Side-chain substitutions in a minibinder against a Hymenobacter anti-anti-sigma factor

The target is an anti-anti-sigma regulatory factor from Hymenobacter.

Target sequence: MRKLAIYVSGKQDCAGVSLRGGCADSAEAVYLQQALEQIIQQFRQRDLPCLWLDCRHLETLSWQGQRALLHVDNLARTAGICLFWCGLNALVGEQLRTSGLYSLLYVRTAKEYAGPLLLLEENLPATVQLVRRGENR

Starting binder, 64 residues: HKKEYDIYAEIFINDLGNPVVLVIGYPKDGSPDNIWLIRILPADTPDEEVREAKEIMIEILARQ

The two are predicted to dock like this:
Amino acid sequence: MRKLAIYVSGKQDCAGVSLRGGCADSAEAVYLQQALEQIIQQFRQRDLPCLWLDCRHLETLSWQGQRALLHVDNLARTAGICLFWCGLNALVGEQLRTSGLYSLLYVRTAKEYAGPLLLLEENLPATVQLVRRGENR
Amino acid sequence: HKKEYDIYAEIFINDLGNPVVLVIGYPKDGSPDNIWLIRILPADTPDEEVREAKEIMIEILARQ
């Protein structure tokens, strides 16, 4: 299972987050919560009321990770920011349904994602170990 | 026309005292039309891994 990687991207009129890998233990759940809290706090200063989360590559989500998502969603709502959770895989979707959290989140399909297109690129690594391609000069 | 980016890393501590490492790719010209990219890493990420994340950021943004 790959370690959780979090990418954020934006420009003037949109912003999004890509979640890639697994959130398997309490340390990864803390990291996920802290990272998303920071993103939300920065967005309070911006004129963007929505944040698009690309979850297509989120492989699994522990109970602690699910609690982190609920906390983050509540924080975002308090800050006036709507989080759209796009493209959850079947495993994570069922984990959230079993815990009762699925209906509390703004879940969307992968096709409904309206955030930055850079985050949809398949070549964003889930790890920091990427072999460099040939260099341009 | 190839876009130029500043690539750097910074430790950020939010108002709740929760530190993370940010690896940031930001357009040199500051244009709001140019996309920016941030990789968020745990605060205890080794320096070697942070350097690798910067190199990956360069590769990703070179395609822009």

All structures and binding effects described here are computed, and none is measured.

The first design puts valine in place of Ile35 and leucine in place of Pro42. The predicted annotation for this pair is strongly affinity-reducing. In the starting binder, Ile35 rests against target Leu118 and Pro42 against target Tyr31, while the variant cannot be placed reliably on the target. Valine shortens one side chain and leucine removes the rigid proline ring, and either could be responsible. The starting binder remains the running best.

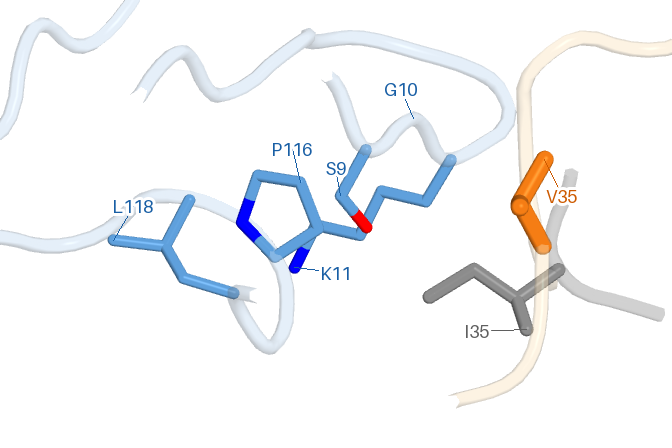
Valine in place of Ile35 near target Ser9, Gly10 and Leu118, with the old side chain gray, the new one orange and target residues blue. The close-ups each come from a single predicted structure, whose polar contacts are dashed; the description keeps to bonds found in a majority of the models.

Next come aspartate in place of Asn18 and methionine in place of Ile60. If tested, this design is expected to finish far behind the running best. Asn18, on the binder's second strand, meets target Gln34, and Ile60, on its helix, meets target Leu124. Adding a charge at one and flexibility at the other may unsettle these contacts, but no dependable bound structure emerges to show how.

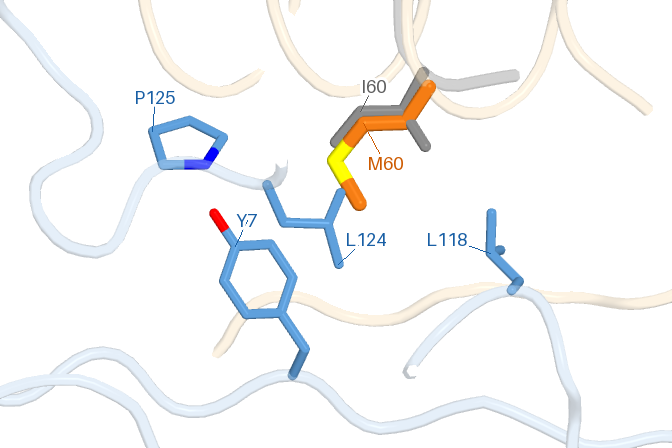
Methionine in place of Ile60, near target Tyr7, Leu118, Leu124 and Pro125.

With asparagine in place of Leu16 and phenylalanine in place of Leu41, binding is predicted to strengthen. In a binder loop, Leu16 only grazes target Glu37, whereas Asn16 settles against target Gln34, a reasonable neighbor for another polar amide. Phe41 brushes target Tyr31, as the leucine does. The binder also shifts, gaining packing between its Ile38 and target Val8 while its Phe12, Asn18 and Pro32 lose contacts. Neither substitution can take sole credit, and both carry forward into the new running best.

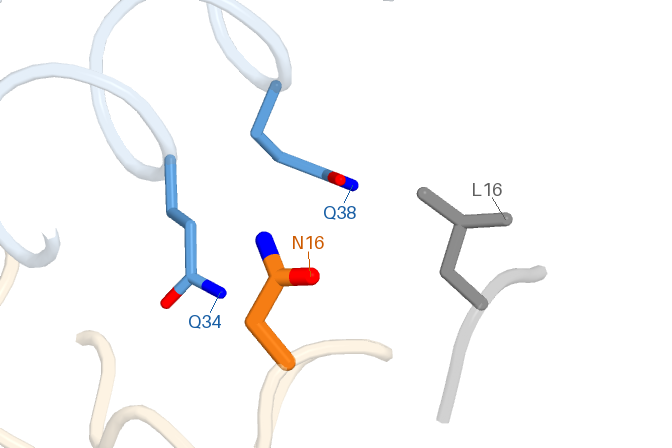
Asparagine in place of Leu16 near target Gln34 and Gln38, with the old binder laid onto the new pose.

On the matter of phenylalanine in place of Asn34, valine in place of Ile35 and aspartate in place of Glu49, predicted binding is about the same. The original residues only skim the target, the first two at Gly10 and Lys11 and the third at Lys3. The binder shifts, and none of the replacements holds a lasting contact, so there seems to be little to lose here. Val35 is evidently tolerable in this setting, but the running best stays.

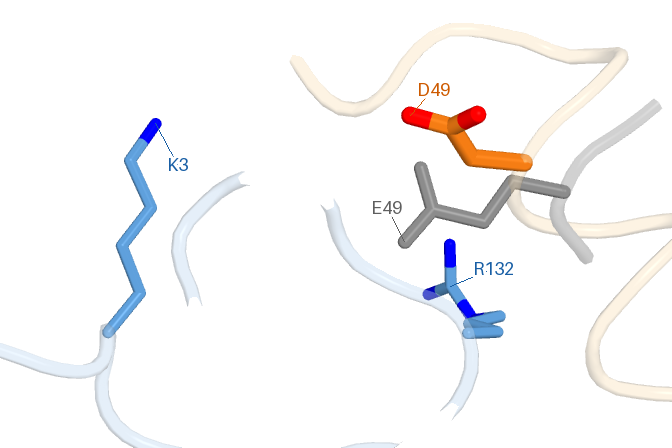
Aspartate in place of Glu49, near target Lys3 and Arg132.

With tyrosine in place of Leu37, asparagine in place of Ile40 and alanine in place of Ile56, the binder is predicted to underperform the running best by a wide margin. Leu37 and Ile40 lie on the binder's third strand, which pairs with a target strand. Leu37 contacts target Leu118 and Leu124, while Ile40 contacts target Ala35 and Ile39 and makes backbone hydrogen bonds to target Ile6 and Tyr31. Ile56 has no steady contact. No reliable complex forms, plausibly because a bulky phenol and a polar amide fit these greasy sites poorly.

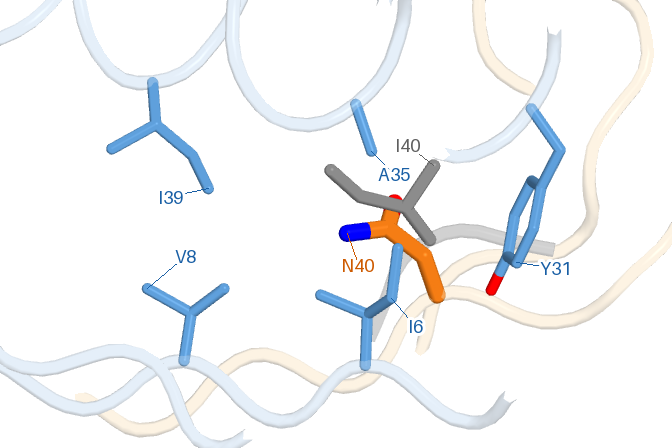
Asparagine in place of Ile40, near target Ile6, Val8, Tyr31, Ala35 and Ile39.

Relative to the running best, valine in place of Asn34 and asparagine in place of Phe41 greatly weaken the modelled association. Asn34 only brushes target Gly10 and Lys11, and Phe41 target Tyr31, so these light contacts do not explain why the binder no longer finds a credible position. The loss of hydrophobic bulk at 41 is one possible cause.

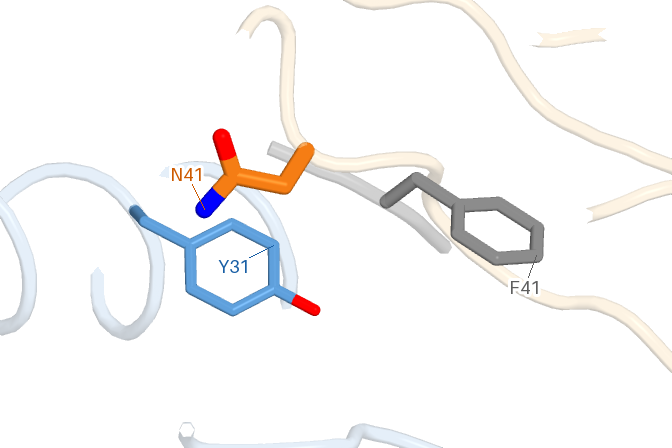
Asparagine in place of Phe41 near target Tyr31, with the variant laid onto the earlier design's pose.

For arginine in place of Asp33, threonine in place of Ile40 and leucine in place of Pro42, the predicted annotation is strongly affinity-reducing. Arg33 stays peripheral, near target Gln12 and Asp13, and Leu42 keeps the proline's contact with target Tyr31. Thr40 retains the backbone hydrogen bonds and adds a bond to Tyr31, but gives up the packing on target Ala35 and Ile39. Binder Ile38 also loses its packing on target Val8, although the helix gains contacts. An extra hydrogen bond may be poor payment for lost hydrophobic packing, though Leu42 could also be at fault.

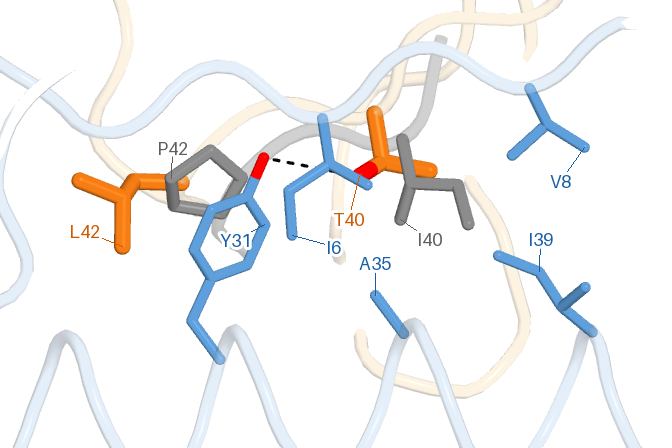
Threonine in place of Ile40 and leucine in place of Pro42, near target Ile6, Val8, Tyr31, Ala35 and Ile39.

If glutamine in place of Asn34 and phenylalanine in place of Ile40 are tested, the design is expected to come out roughly level with the running best. Gln34 skims the same target residues as the asparagine. Phe40 keeps the backbone bonds and the packing on target Ala35 and Ile39, and extends its reach to Ile6, Val8, Tyr31 and Gln38. The site appears to have room for an aromatic ring, yet the broader contact brings no clear gain, and neither substitution is kept.

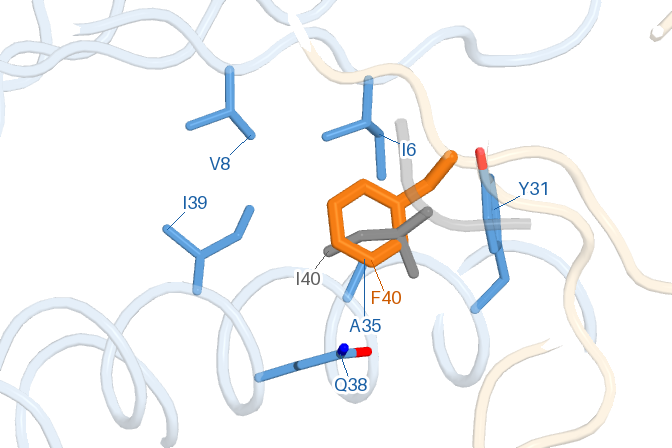
Phenylalanine in place of Ile40, near target Ile6, Val8, Tyr31, Ala35, Gln38 and Ile39.

In the calculations, leucine in place of Asn18, alanine in place of Arg39 and valine in place of Ile40 are predicted to weaken binding sharply. Asn18 lies lightly against target Tyr31 and Gln34, and Arg39 both hydrogen-bonds to and leans on target Tyr7. Alanine cannot reproduce those arginine contacts, and valine may underfill the space beside target Ala35 and Ile39. With no trustworthy complex to inspect, the causes cannot be separated.

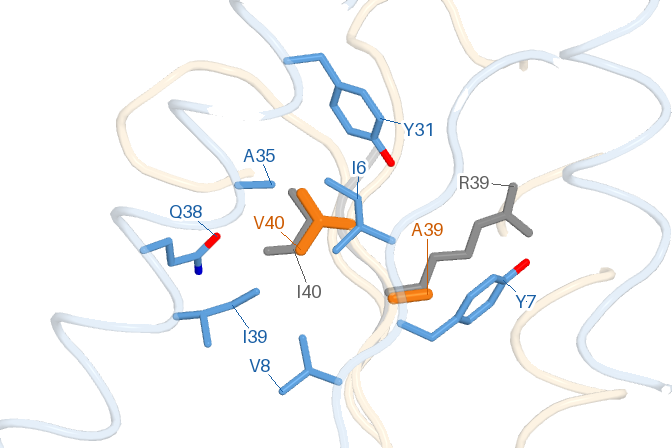
Valine in place of Ile40 and alanine in place of Arg39, near target Ile6, Tyr7, Val8, Ala35 and Ile39.

When it comes to valine in place of Phe41 and leucine in place of Gln64, predicted binding suffers. Val41 still grazes target Tyr31, and Leu64, at the binder's C-terminus, still rests on target Leu118. The binder shifts and its Ile56 picks up target Pro125, so the contacts offer no clear explanation. As with asparagine, a smaller residue at 41 accompanies a setback.

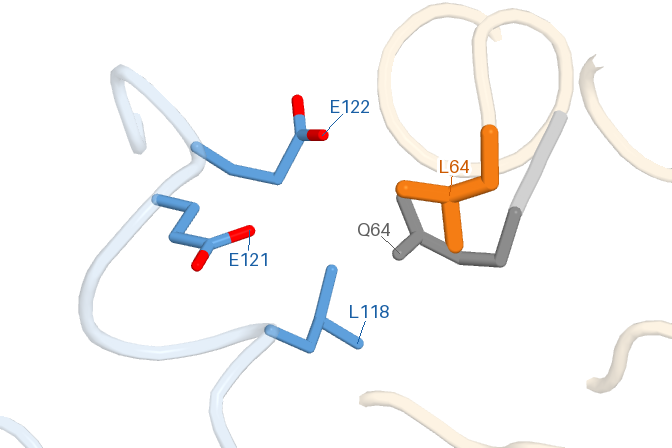
Leucine in place of Gln64, near target Leu118, Glu121 and Glu122.

With valine in place of Leu37 and methionine in place of Gln64, the binder is expected to fall well short of the running best. Both original residues touch target Leu118, Leu37 also reaches target Leu124, and the variant has no convincing bound arrangement. Valine may be too short to span those leucines, though losing the polar terminal side chain could matter too.

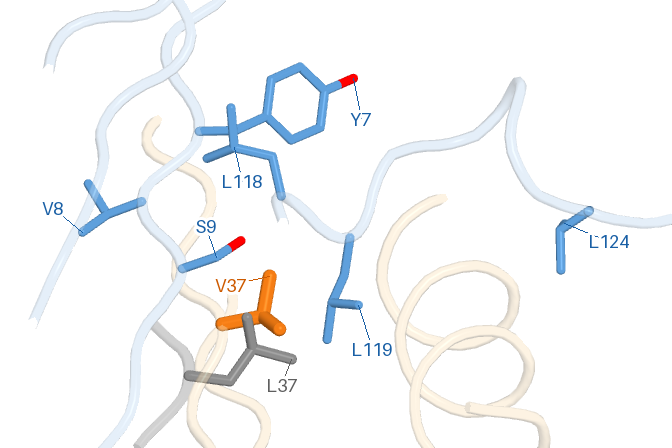
Valine in place of Leu37, near target Tyr7, Leu118, Leu119 and Leu124.

Relative to the running best, glutamate in place of Asn34 and isoleucine in place of Leu37 strengthen the modelled association. Glu34 gives up the asparagine's faint contacts. Ile37 keeps target Leu118 and Leu124 and adds Tyr7 and Leu119, while binder Ile56 gains target Pro125 and binder Ile38 loses its packing on target Val8. Isoleucine preserves leucine's size, and its branching near the backbone suits a strand, which may improve the fit. It is not tested alone, however, and both substitutions join the running best.

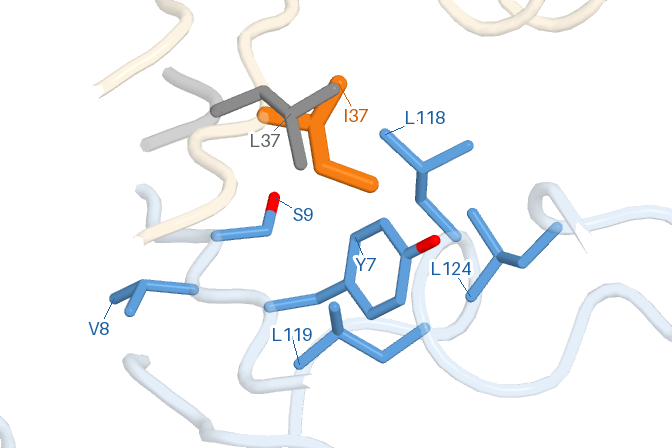
Isoleucine in place of Leu37, near target Tyr7, Leu118, Leu119 and Leu124.

The predicted annotation for glycine in place of Arg39 and lysine in place of Arg63 is strongly affinity-reducing. Glycine removes the side chain that bonds to and lies against target Tyr7, while Arg63 has only a glancing contact with target Asn123. The variant cannot be positioned with confidence, so it is unclear which substitution is responsible, or whether it takes both.

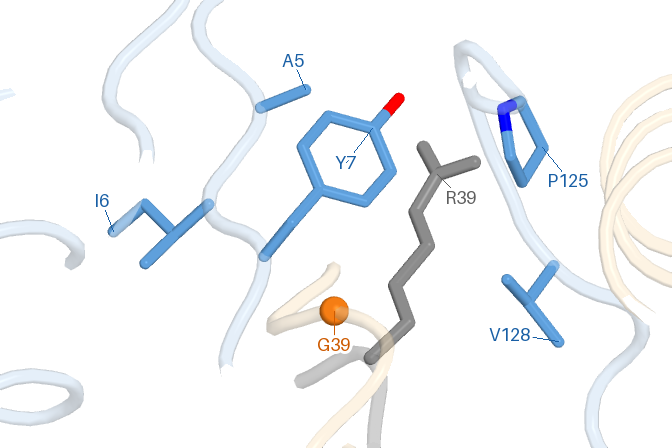
Glycine in place of Arg39, near target Ala5, Ile6, Tyr7, Pro125 and Val128.

If leucine in place of Asn18, valine in place of Glu52 and valine in place of Met57 are tested, the prediction puts them far behind the running best. Leu18 sits more firmly on target Gln34 than the asparagine, and position 52 makes no steady contact either way. Val57 loses the methionine's contacts with target Tyr7 and Pro125. As the binder shifts, its Ile37 and Ile56 lose those same partners, respectively, despite new contacts for its Trp36 and Ile38. This suggests that methionine's reach helps seat the helix, although Leu18 has now appeared in two setbacks.

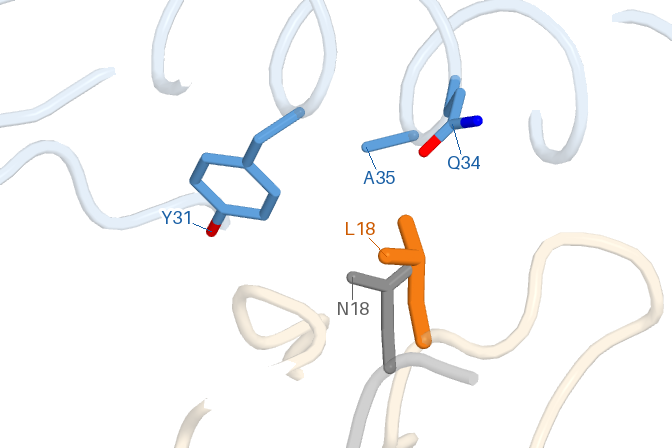
Leucine in place of Asn18, near target Tyr31, Gln34 and Ala35.

Tyrosine in place of Ala53 and asparagine in place of Ile56 are predicted to weaken binding greatly. Both helix positions face target Pro125, Ala53 only lightly, and no reliable complex results. Tyrosine may crowd the interface, while asparagine offers a poor nonpolar surface for the proline ring. The earlier alanine at 56 also came in a much poorer design, consistent with a need for hydrophobic bulk there.

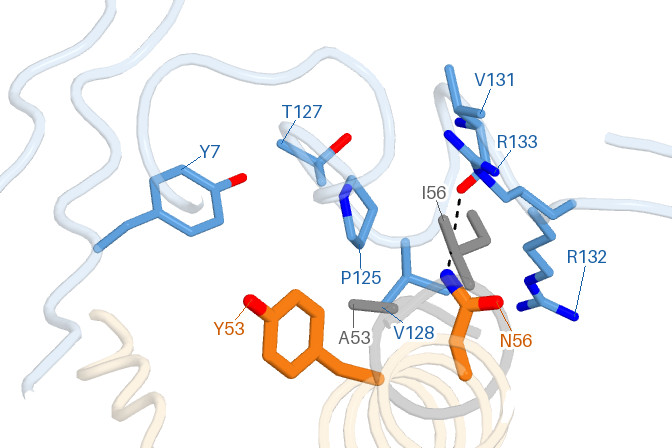
Asparagine in place of Ile56 and tyrosine in place of Ala53, near target Tyr7, Pro125, Thr127 and Val128.

As for threonine in place of Ile38, glycine in place of Arg39 and threonine in place of Pro46, predicted binding improves. Thr38 keeps the backbone hydrogen bond to target Val8, and position 46 has no steady contact before or after. Gly39 loses the arginine's hold on target Tyr7, but binder Phe41 now packs against target Ala5 and Tyr7, and binder Asn18 against target Tyr31. Removing the arginine may make room for the phenylalanine. Since Gly39 fared badly alongside Lys63, and Ala39 in another combination, any benefit seems to depend on context. All three substitutions are kept.

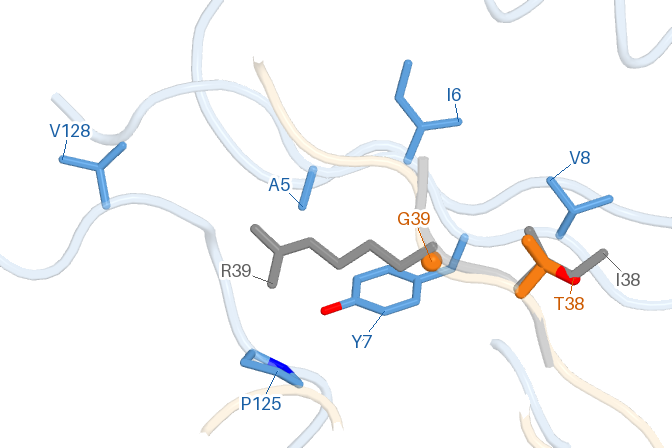
Glycine in place of Arg39 and threonine in place of Ile38, near target Ala5, Ile6, Tyr7 and Val8.

That design is the overall best, with a confidently modelled interface and predicted binding far better than the starting binder's. It carries Asn16, Glu34, Ile37, Thr38, Gly39, Phe41 and Thr46.

Final sequence: HKKEYDIYAEIFINDNGNPVVLVIGYPKDGSPDEIWITGIFPADTTDEEVREAKEIMIEILARQ

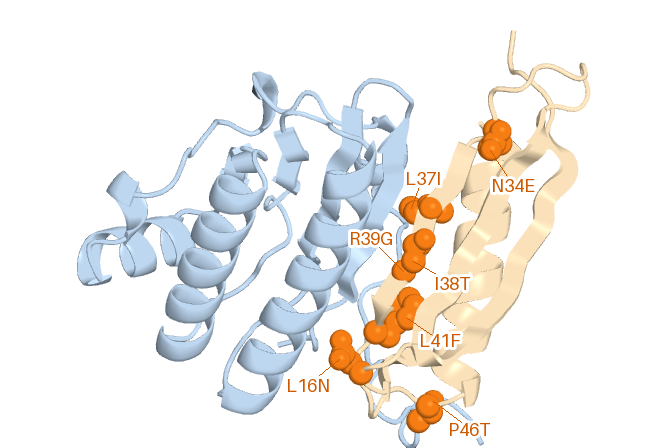
The whole final complex, with the target pale blue, the binder pale orange and side chains that differ from the start as orange spheres.

The predictions favor a binder strand paired with target Ile6 through Gly10, held by hydrogen bonds from the backbone at binder positions 36, 38 and 40. Along that strand, Trp36 covers target Val8, Ser9, Gly10 and Phe43, and isoleucine at 37 fits among target Tyr7, Leu118, Leu119 and Leu124. Position 40 appears to need a substantial hydrophobe, isoleucine or phenylalanine, facing target Ile39. Phenylalanine is favored at 41, where it reaches target Ala5 and Tyr7 in the design with Thr38 and Gly39, and proline at 42, against target Tyr31.

On the binder's helix, the models favor nonpolar Ile56, Met57, Ile60 and Leu61 against target Pro125, Tyr7, Leu124 and Leu118, respectively. Polar residues suit the rim, with binder Asn16 and Asn18 beside target Gln34 and Tyr31, binder Asp44 forming a salt bridge to target Lys3, and binder Arg63 and Gln64 engaging target Glu121.

The predictions argue against valine or tyrosine at 37, small or polar residues at 40, 41 and 56, shortening Met57, and replacing Asn18, Pro42 or Gln64. Each warning comes from substitutions made in combination, so it is a lead for single-substitution tests.